# Editing a minibinder against a Nostoc HNH-motif protein

The target, an HNH endonuclease signature motif containing protein from Nostoc sp. (possibly one domain of it): MGANPEMPSRTAKLLKQQKGKCPHCGLLFRNEDVMEIDYIIPRATGGKDDYKNLQLLHRHCHDVKSKTDLIKIQEYELERLRQGNKPKSSRKKRKSPHDKGTPE

The starting 89-residue minibinder: SIKKLLKYIERFYKENIENKEEIMHLIMDALYLIMKKMSPKEMIKVHKEVVKLNKKISKLEDKKIIAKIIEKILKILKKHLKKVEKLNQ

The two are predicted to dock like this:
């Protein structure tokens, strides 16, 4: 019970920060609710591994956010391919200080 | 079941309108069961819609207005339940 400090300490800290509420649906966590720790900004899109980028969600909210994240990542990658690669994300691969100059 | 849960919510809110938090939780439980059968994009859209309405309920005290919003939510859930049942044919 009190011998499970990893789970209680992270969950307890996030619960306290969130005032016992899921930030996705706005509802309190009930005793029977399954809670999931979630990266607010996905690691795949630059999210940091720190407490400012963590939140506690209901399982049902976590499922929705995971699908939202996946769709956004997929759309982001497709849009990068359409825009950046067809004349290339043009300045990215030639990044040097003097190449970064304005087109003037 | 999902139909039985929706009927239960309809009876429950009429008898327990003061217990907004429990009503909103029951709504989300029912929504989750329906959403699991939806495409990801439709799931995200309906979840956002219902959460917005639930947040309106949480800010209100007028029981008649709250009841109208709950009925709107139940219509949304019933509509989507019929839609997913058709897709499962």
């Amino acid at each position: 019970m009190g011998a499970n400090p990893e789970m209680p300490s992270r969950t307890a800290k996030l619960l306290k920060q969130q005032k016992g509420k899921c930030p996705h649906c706005g509802l309190l966590f009930r005793n029977e609710d399954v809670m999931e720790i979630d990266y607010i900004i996905p690691r795949a899109t630059g999210g940091k591994d720190d407490y400012k980028n963590l939140q506690l969600l209901h399982r049902h909210c976590h499922d929705v956010k995971s699908k939202t994240d996946l769709i956004k990542i997929q759309e982001y990658e497709l849009e990068r391919l359409r825009q950046g690669n067809k004349p290339k994300s043009s300045r990215k691969k030639r990044k040097s200080p003097h190449d970064k100059g304005t087109p003037e | 079941s999902i139909k039985k849960l929706l009927k239960y919510i309809e009876r429950f809110y009429k008898e327990n309108i003061e217990n907004k938090e429990e009503i909103m939780h029951l709504i989300m439980d029912a929504l989750y069961l329906i959403m699991k059968k939806m495409s990801p994009k439709e799931m995200i859209k309906v979840h956002k819609e219902v959460v917005k309405l639930n947040k309106k309920i949480s800010k209100l005290e007028d029981k008649k207005i709250i009841a109208k919003i709950i009925e709107k939510i139940l219509k949304i859930l019933k509509k989507h339940l019929k839609k997913v049942e058709k897709l499962n044919q």

The target site combined a loop, including H24, C25, L27, L28 and R30, with a helical surface running from R59 to I71. Binder helix 2 lay against target L27, L28, R30, H60 and D63, while helix 3 reached target H24, C25 and the stretch from V64 onward.

All structures and binding effects described here were computed, not measured. Each mutant was made from, and compared with, the best design so far, called the incumbent.

## 1. K41V/H47Y

In helix 3, binder K41 touched target I71 and formed a salt bridge with target E75, while H47 lay against target H24 and V64. The bottom line was improved predicted binding, and this mutant became the incumbent.

V41 only grazed target I71, Y47 met target C61 and V64, and binder K55 gained a hydrogen bond to the target's H24 backbone. The larger ring may have filled the site better, though neither edit was tested alone.

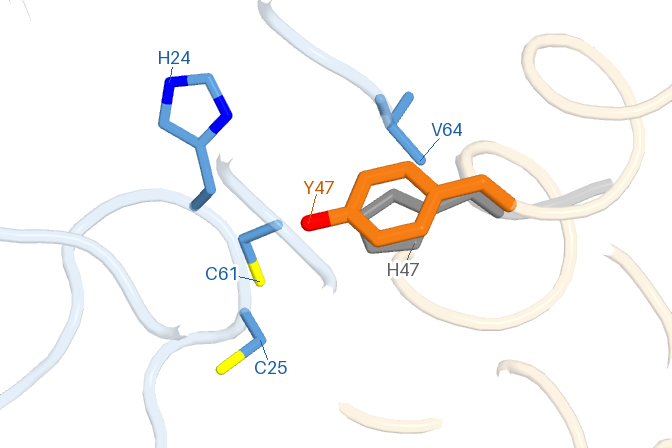
H47Y beside target H24, C25, C61 and V64, with the old side chain gray, the new one orange and target residues blue. In every panel, a dashed line is a polar contact in that particular model; the text counts only contacts that most of the models share.

## 2. I44Q/K55A

Binder I44 rested on target K67 and T68, and K55 contacted target H24 and C25. In this binder, the pair sharply reduced predicted binding.

Q44 kept only target T68, and A55 had no stable partner. Losing either hydrophobic packing or the backbone hydrogen bond could have been responsible.

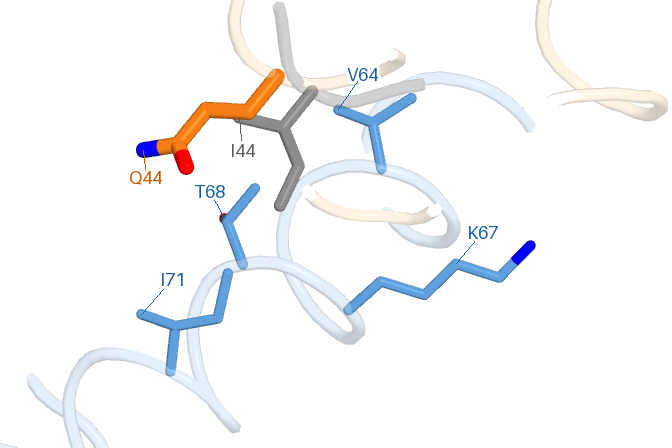
I44Q beside target V64, K67, T68 and I71.

## 3. I44T/Y47F

Binder I44 touched target K67 and T68, and Y47 touched target C61 and V64. Modelled affinity fell far below the incumbent's.

F47 kept the ring's contacts and added target H24, while T44 hydrogen-bonded to target T68. That bond perhaps could not offset lost packing against target K67 and the loss of binder K55's hydrogen bond.

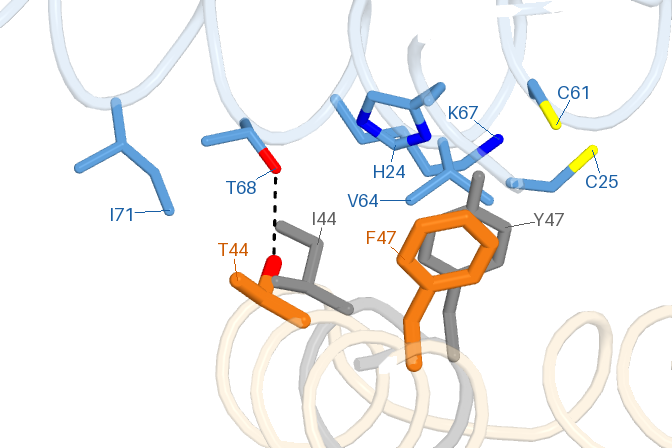
I44T/Y47F beside target H24, C61, V64, K67 and T68.

## 4. I44K/Y47W

Lysine replaced the isoleucine on target K67 and T68, and tryptophan the tyrosine on target C61 and V64. Predicted affinity came out far behind the incumbent's.

W47 added a hydrogen bond to target H24, but binder K55 lost its own, and K44 touched only target T68. A positive charge near target K67 was plausibly unfavorable.

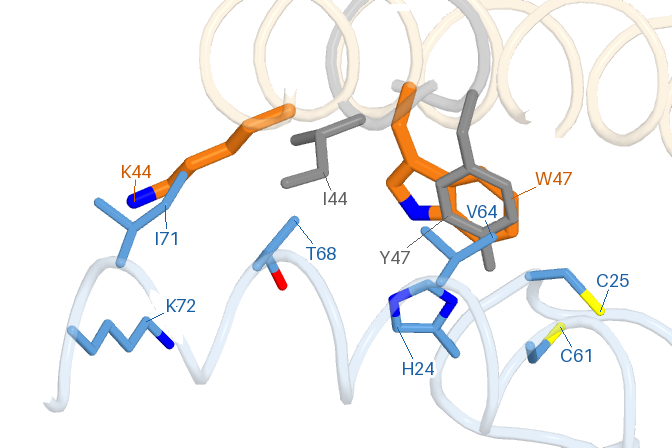
I44K/Y47W beside target H24, C61, V64 and T68.

## 5. M24Y/I44L

Binder M24 lay against target L27, and I44 against target K67 and T68. With these edits, binding was expected to decrease greatly.

The complex could not be modelled reliably, so contacts offered no explanation.

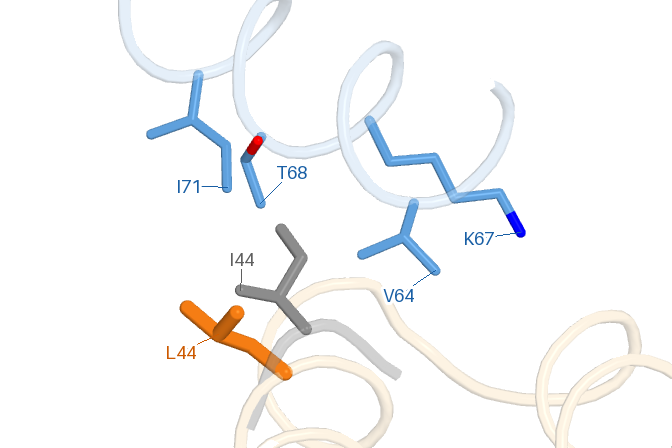
I44L beside target V64, K67, T68 and I71.

## 6. M28G/M43Y

Binder M28 touched target H60, and M43 touched target V64 and K67. The result was much poorer predicted binding.

No dependable binding position emerged. Glycine removes side-chain packing and tends to destabilize helices, while a rigid tyrosine may not have fitted where flexible methionine did.

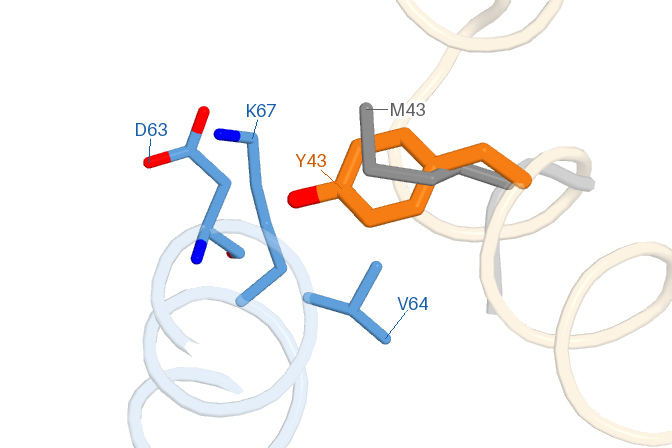
M43Y, laid onto the earlier design's pose, beside target D63, V64 and K67.

## 7. H25W/Y47R

Binder H25 lay against target L27 and R30 and hydrogen-bonded to the target's L28 backbone, while Y47 covered target C61 and V64. These edits greatly reduced predicted binding.

The binder's placement was uncertain. Tryptophan may have crowded the loop, or arginine may have suited the largely nonpolar patch poorly.

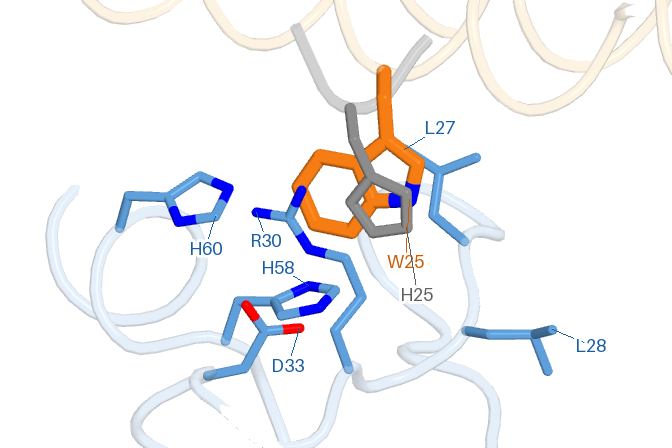
H25W beside target L27, L28, R30 and H60.

## 8. N19D/Y47H

Binder N19, in a loop, had no lasting target contact, whereas Y47 sat on target C61 and V64. Computed affinity decreased relative to the incumbent.

H47 kept both partners, and D19 gained none. This suggested that histidine filled the patch less well than tyrosine, although an indirect effect of N19D remained possible.

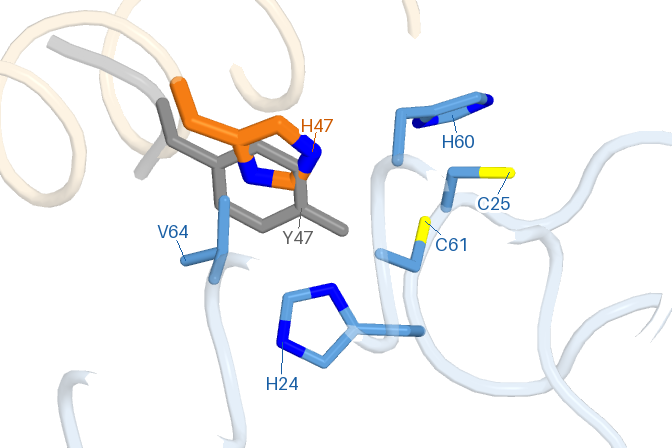
Y47H beside target H24, H60, C61 and V64.

## 9. H25E/M28L

Binder H25 engaged target L27, L28 and R30, and M28 touched target H60. Set against the incumbent, the mutant trailed far behind in predicted affinity.

No trustworthy bound structure resulted. Glutamate might complement target R30, but it lacks histidine's ring and normally cannot donate a side-chain hydrogen bond.

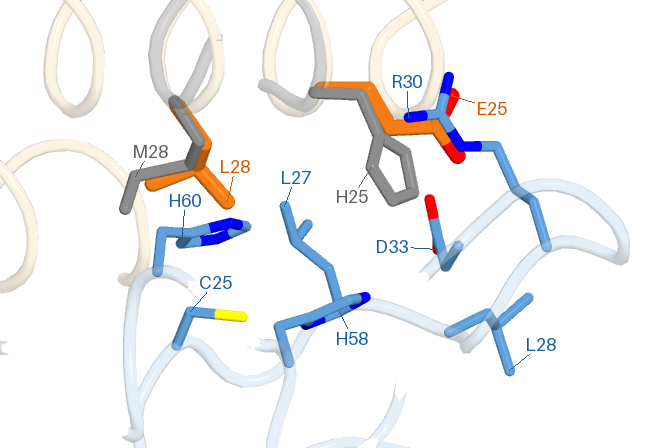
H25E/M28L, laid onto the earlier design's pose, beside target L27, L28, R30 and H60.

## 10. E22D/Y47M

Binder E22 only brushed target R30, while Y47 rested on target C61 and V64. Binding was expected to decrease with this pair.

D22 had no stable contact, and M47 met target H24, H60 and V64 but not C61. A flexible chain was perhaps a poor substitute for the flat ring.

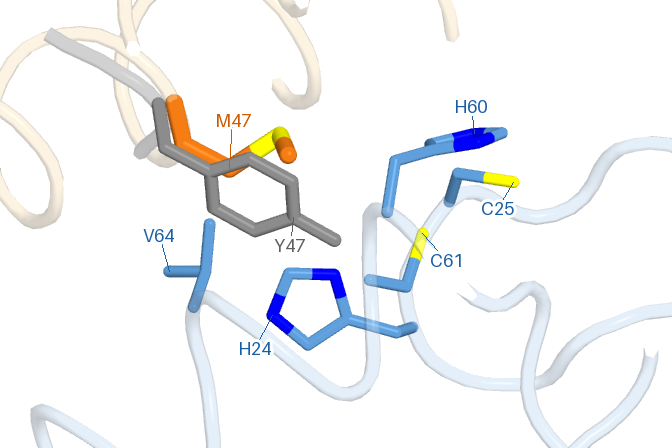
Y47M beside target H24, H60, C61 and V64.

## 11. D29S/I44V

In the incumbent, D29 grazed target R30, and I44 touched target K67 and T68. The bottom line was far poorer modelled binding.

S29 lost touch with the target, and V44 kept only target T68. Valine, one carbon smaller, may have lacked reach, and removing a negative charge near target R30 may also have mattered.

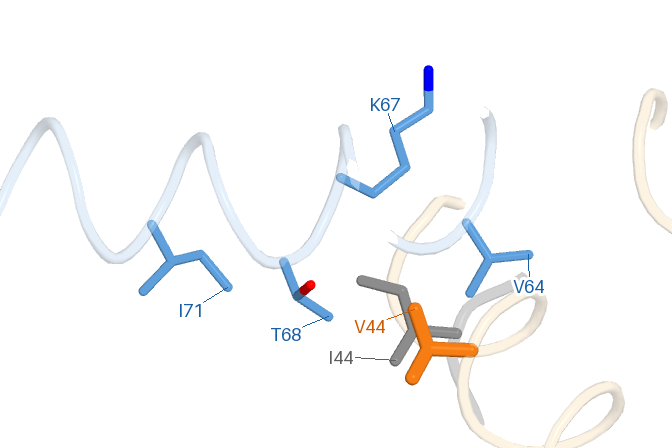
I44V beside target V64, K67, T68 and I71.

## 12. Y32K/I44E

Binder Y32 lay on target H60 and hydrogen-bonded to target D63, while I44 met target K67 and T68. The pair cut predicted binding steeply.

K32 kept target H60, but lost the hydrogen bond and sat near the like-charged target R30. E44 hydrogen-bonded to target T68. Repulsion and lost packing were both plausible causes.

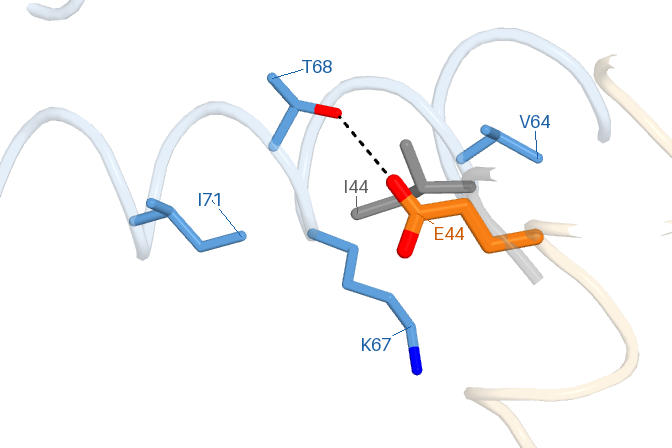
I44E beside target V64, K67, T68 and I71.

## 13. H25Y/I44R

Binder H25 held the target loop at L27, L28 and R30, and I44 touched target K67 and T68. Computed affinity dropped far below the incumbent's.

The docking was too uncertain to interpret, though either larger side chain could have caused crowding.

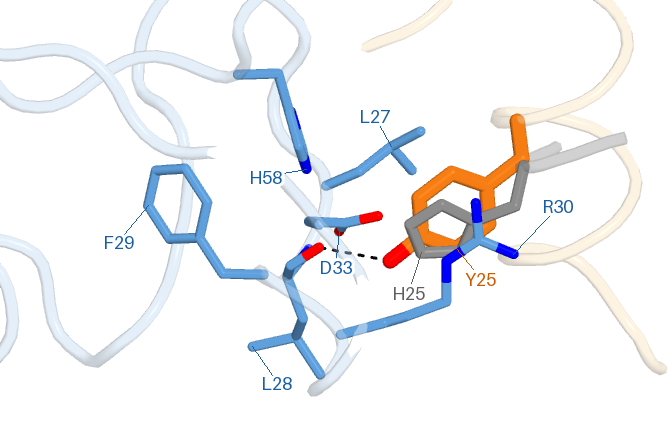
H25Y beside target L27, L28, F29 and R30.

## 14. L5K/V41K

Binder L5, in helix 1, had no stable target contact, and V41 grazed target I71. Predicted affinity came out ahead, and this mutant became the incumbent.

K5 stayed off the interface, the restored K41 merely brushed target I71, and binder M43 lost contact with target K67. The contacts did not explain the gain.

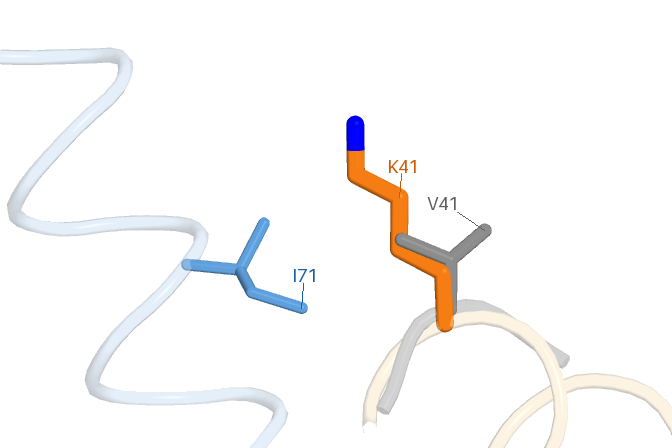
V41K beside target I71.

## 15. S1D/Y47H

Binder S1 had no lasting target partner, and Y47 still covered target C61 and V64. Binding was expected to decrease relative to the new incumbent.

H47 kept both contacts, and D1 made none. Histidine had again done worse alongside an edit outside the interface, strengthening the case for tyrosine.

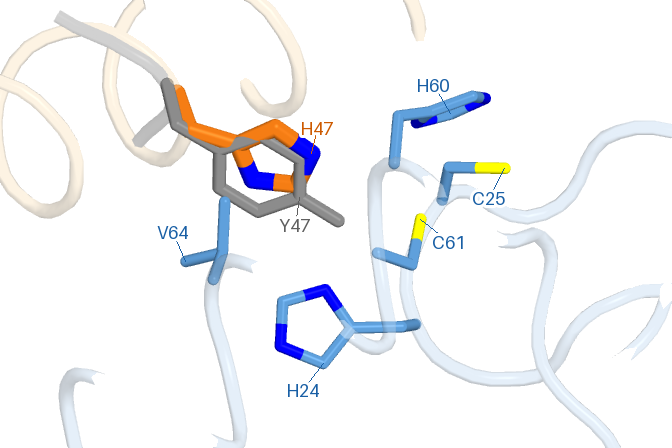
Y47H beside target H24, H60, C61 and V64.

## 16. E21R/Y32R

Binder E21 touched target L28 and hydrogen-bonded to its backbone. Y32 lay across target R59, H60 and D63, hydrogen-bonding to the last. The outcome was much poorer predicted binding.

R21 scarcely reached target L28, R32 kept only target H60, and binder H25 lost its bond to the target backbone. Added positive charge near the target's arginines may have unsettled helix 2.

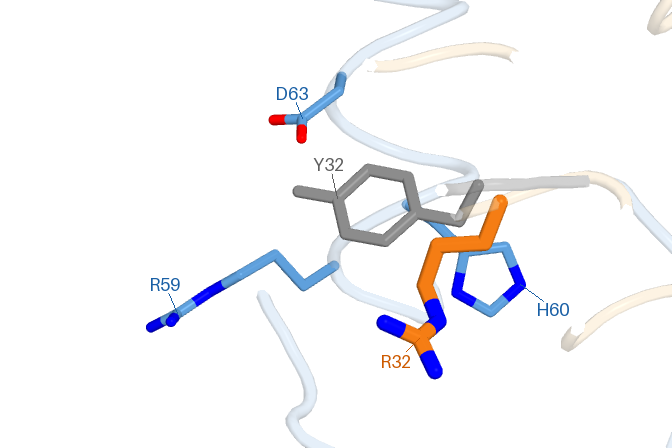
Y32R beside target R59, H60 and D63.

## 17. M24L/I44L

Binder M24 touched target L27, and I44 now spanned target V64, K67 and T68. In this binder, the pair greatly reduced predicted binding.

L24 kept its partner, but L44 reached only target T68, and binder M28 and M35 both lost target H60. Since both edits preserved hydrophobicity, side-chain shape probably mattered.

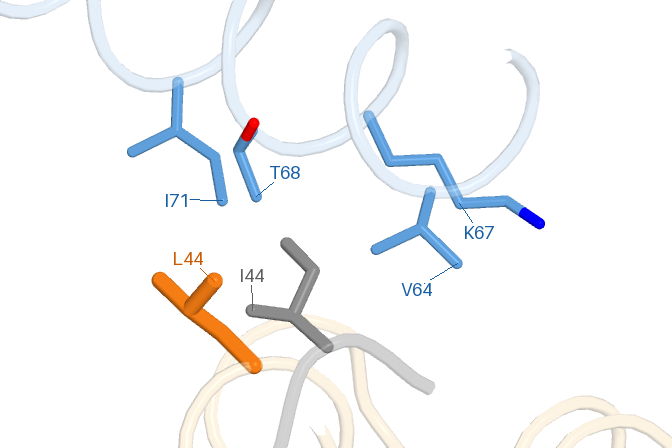
I44L beside target V64, K67, T68 and I71.

## The final design and what the target wants

The best design was mutant 14: SIKKKLKYIERFYKENIENKEEIMHLIMDALYLIMKKMSPKEMIKVYKEVVKLNKKISKLEDKKIIAKIIEKILKILKKHLKKVEKLNQ

It carried L5K/H47Y, the K41V edit having been reversed. Its interface was confidently modelled, and its predicted binding was far better than the starting design's.

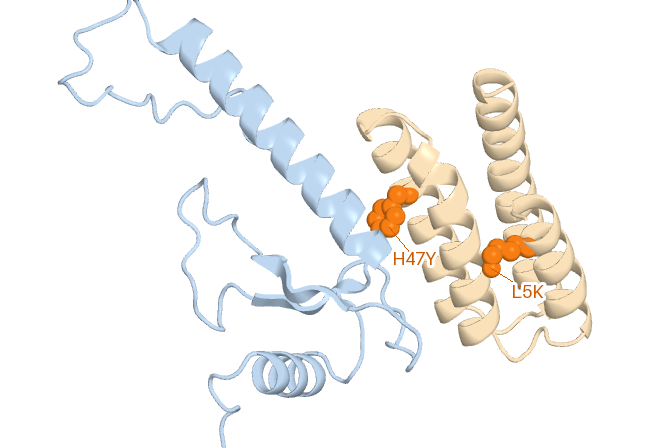
The final complex, with the target pale blue, the binder pale orange and the L5K/H47Y side chains as orange spheres.

On binder helix 3, the predictions favored tyrosine at 47 against target C61 and V64, and isoleucine at 44 against target V64, K67 and T68, with K55 reaching the target's H24 backbone. Every mutant that replaced I44 fared far worse, although each carried a second edit.

On binder helix 2, they favored keeping E21 and H25 as hydrogen-bond partners for the target's L28 backbone, acidic D29 opposite target R30, and Y32 with its ring on target H60 and its hydrogen bond to target D63. Binder methionines 24, 28, 35 and 43 supplied flexible packing against target L27, H60 and V64.

Because edits came in pairs, these preferences remain inferences. The predictions argued against positive charge at binder positions 21 and 32, larger rings at 25, and polar or charged side chains at 44, where even mutants carrying valine or leucine fell far short.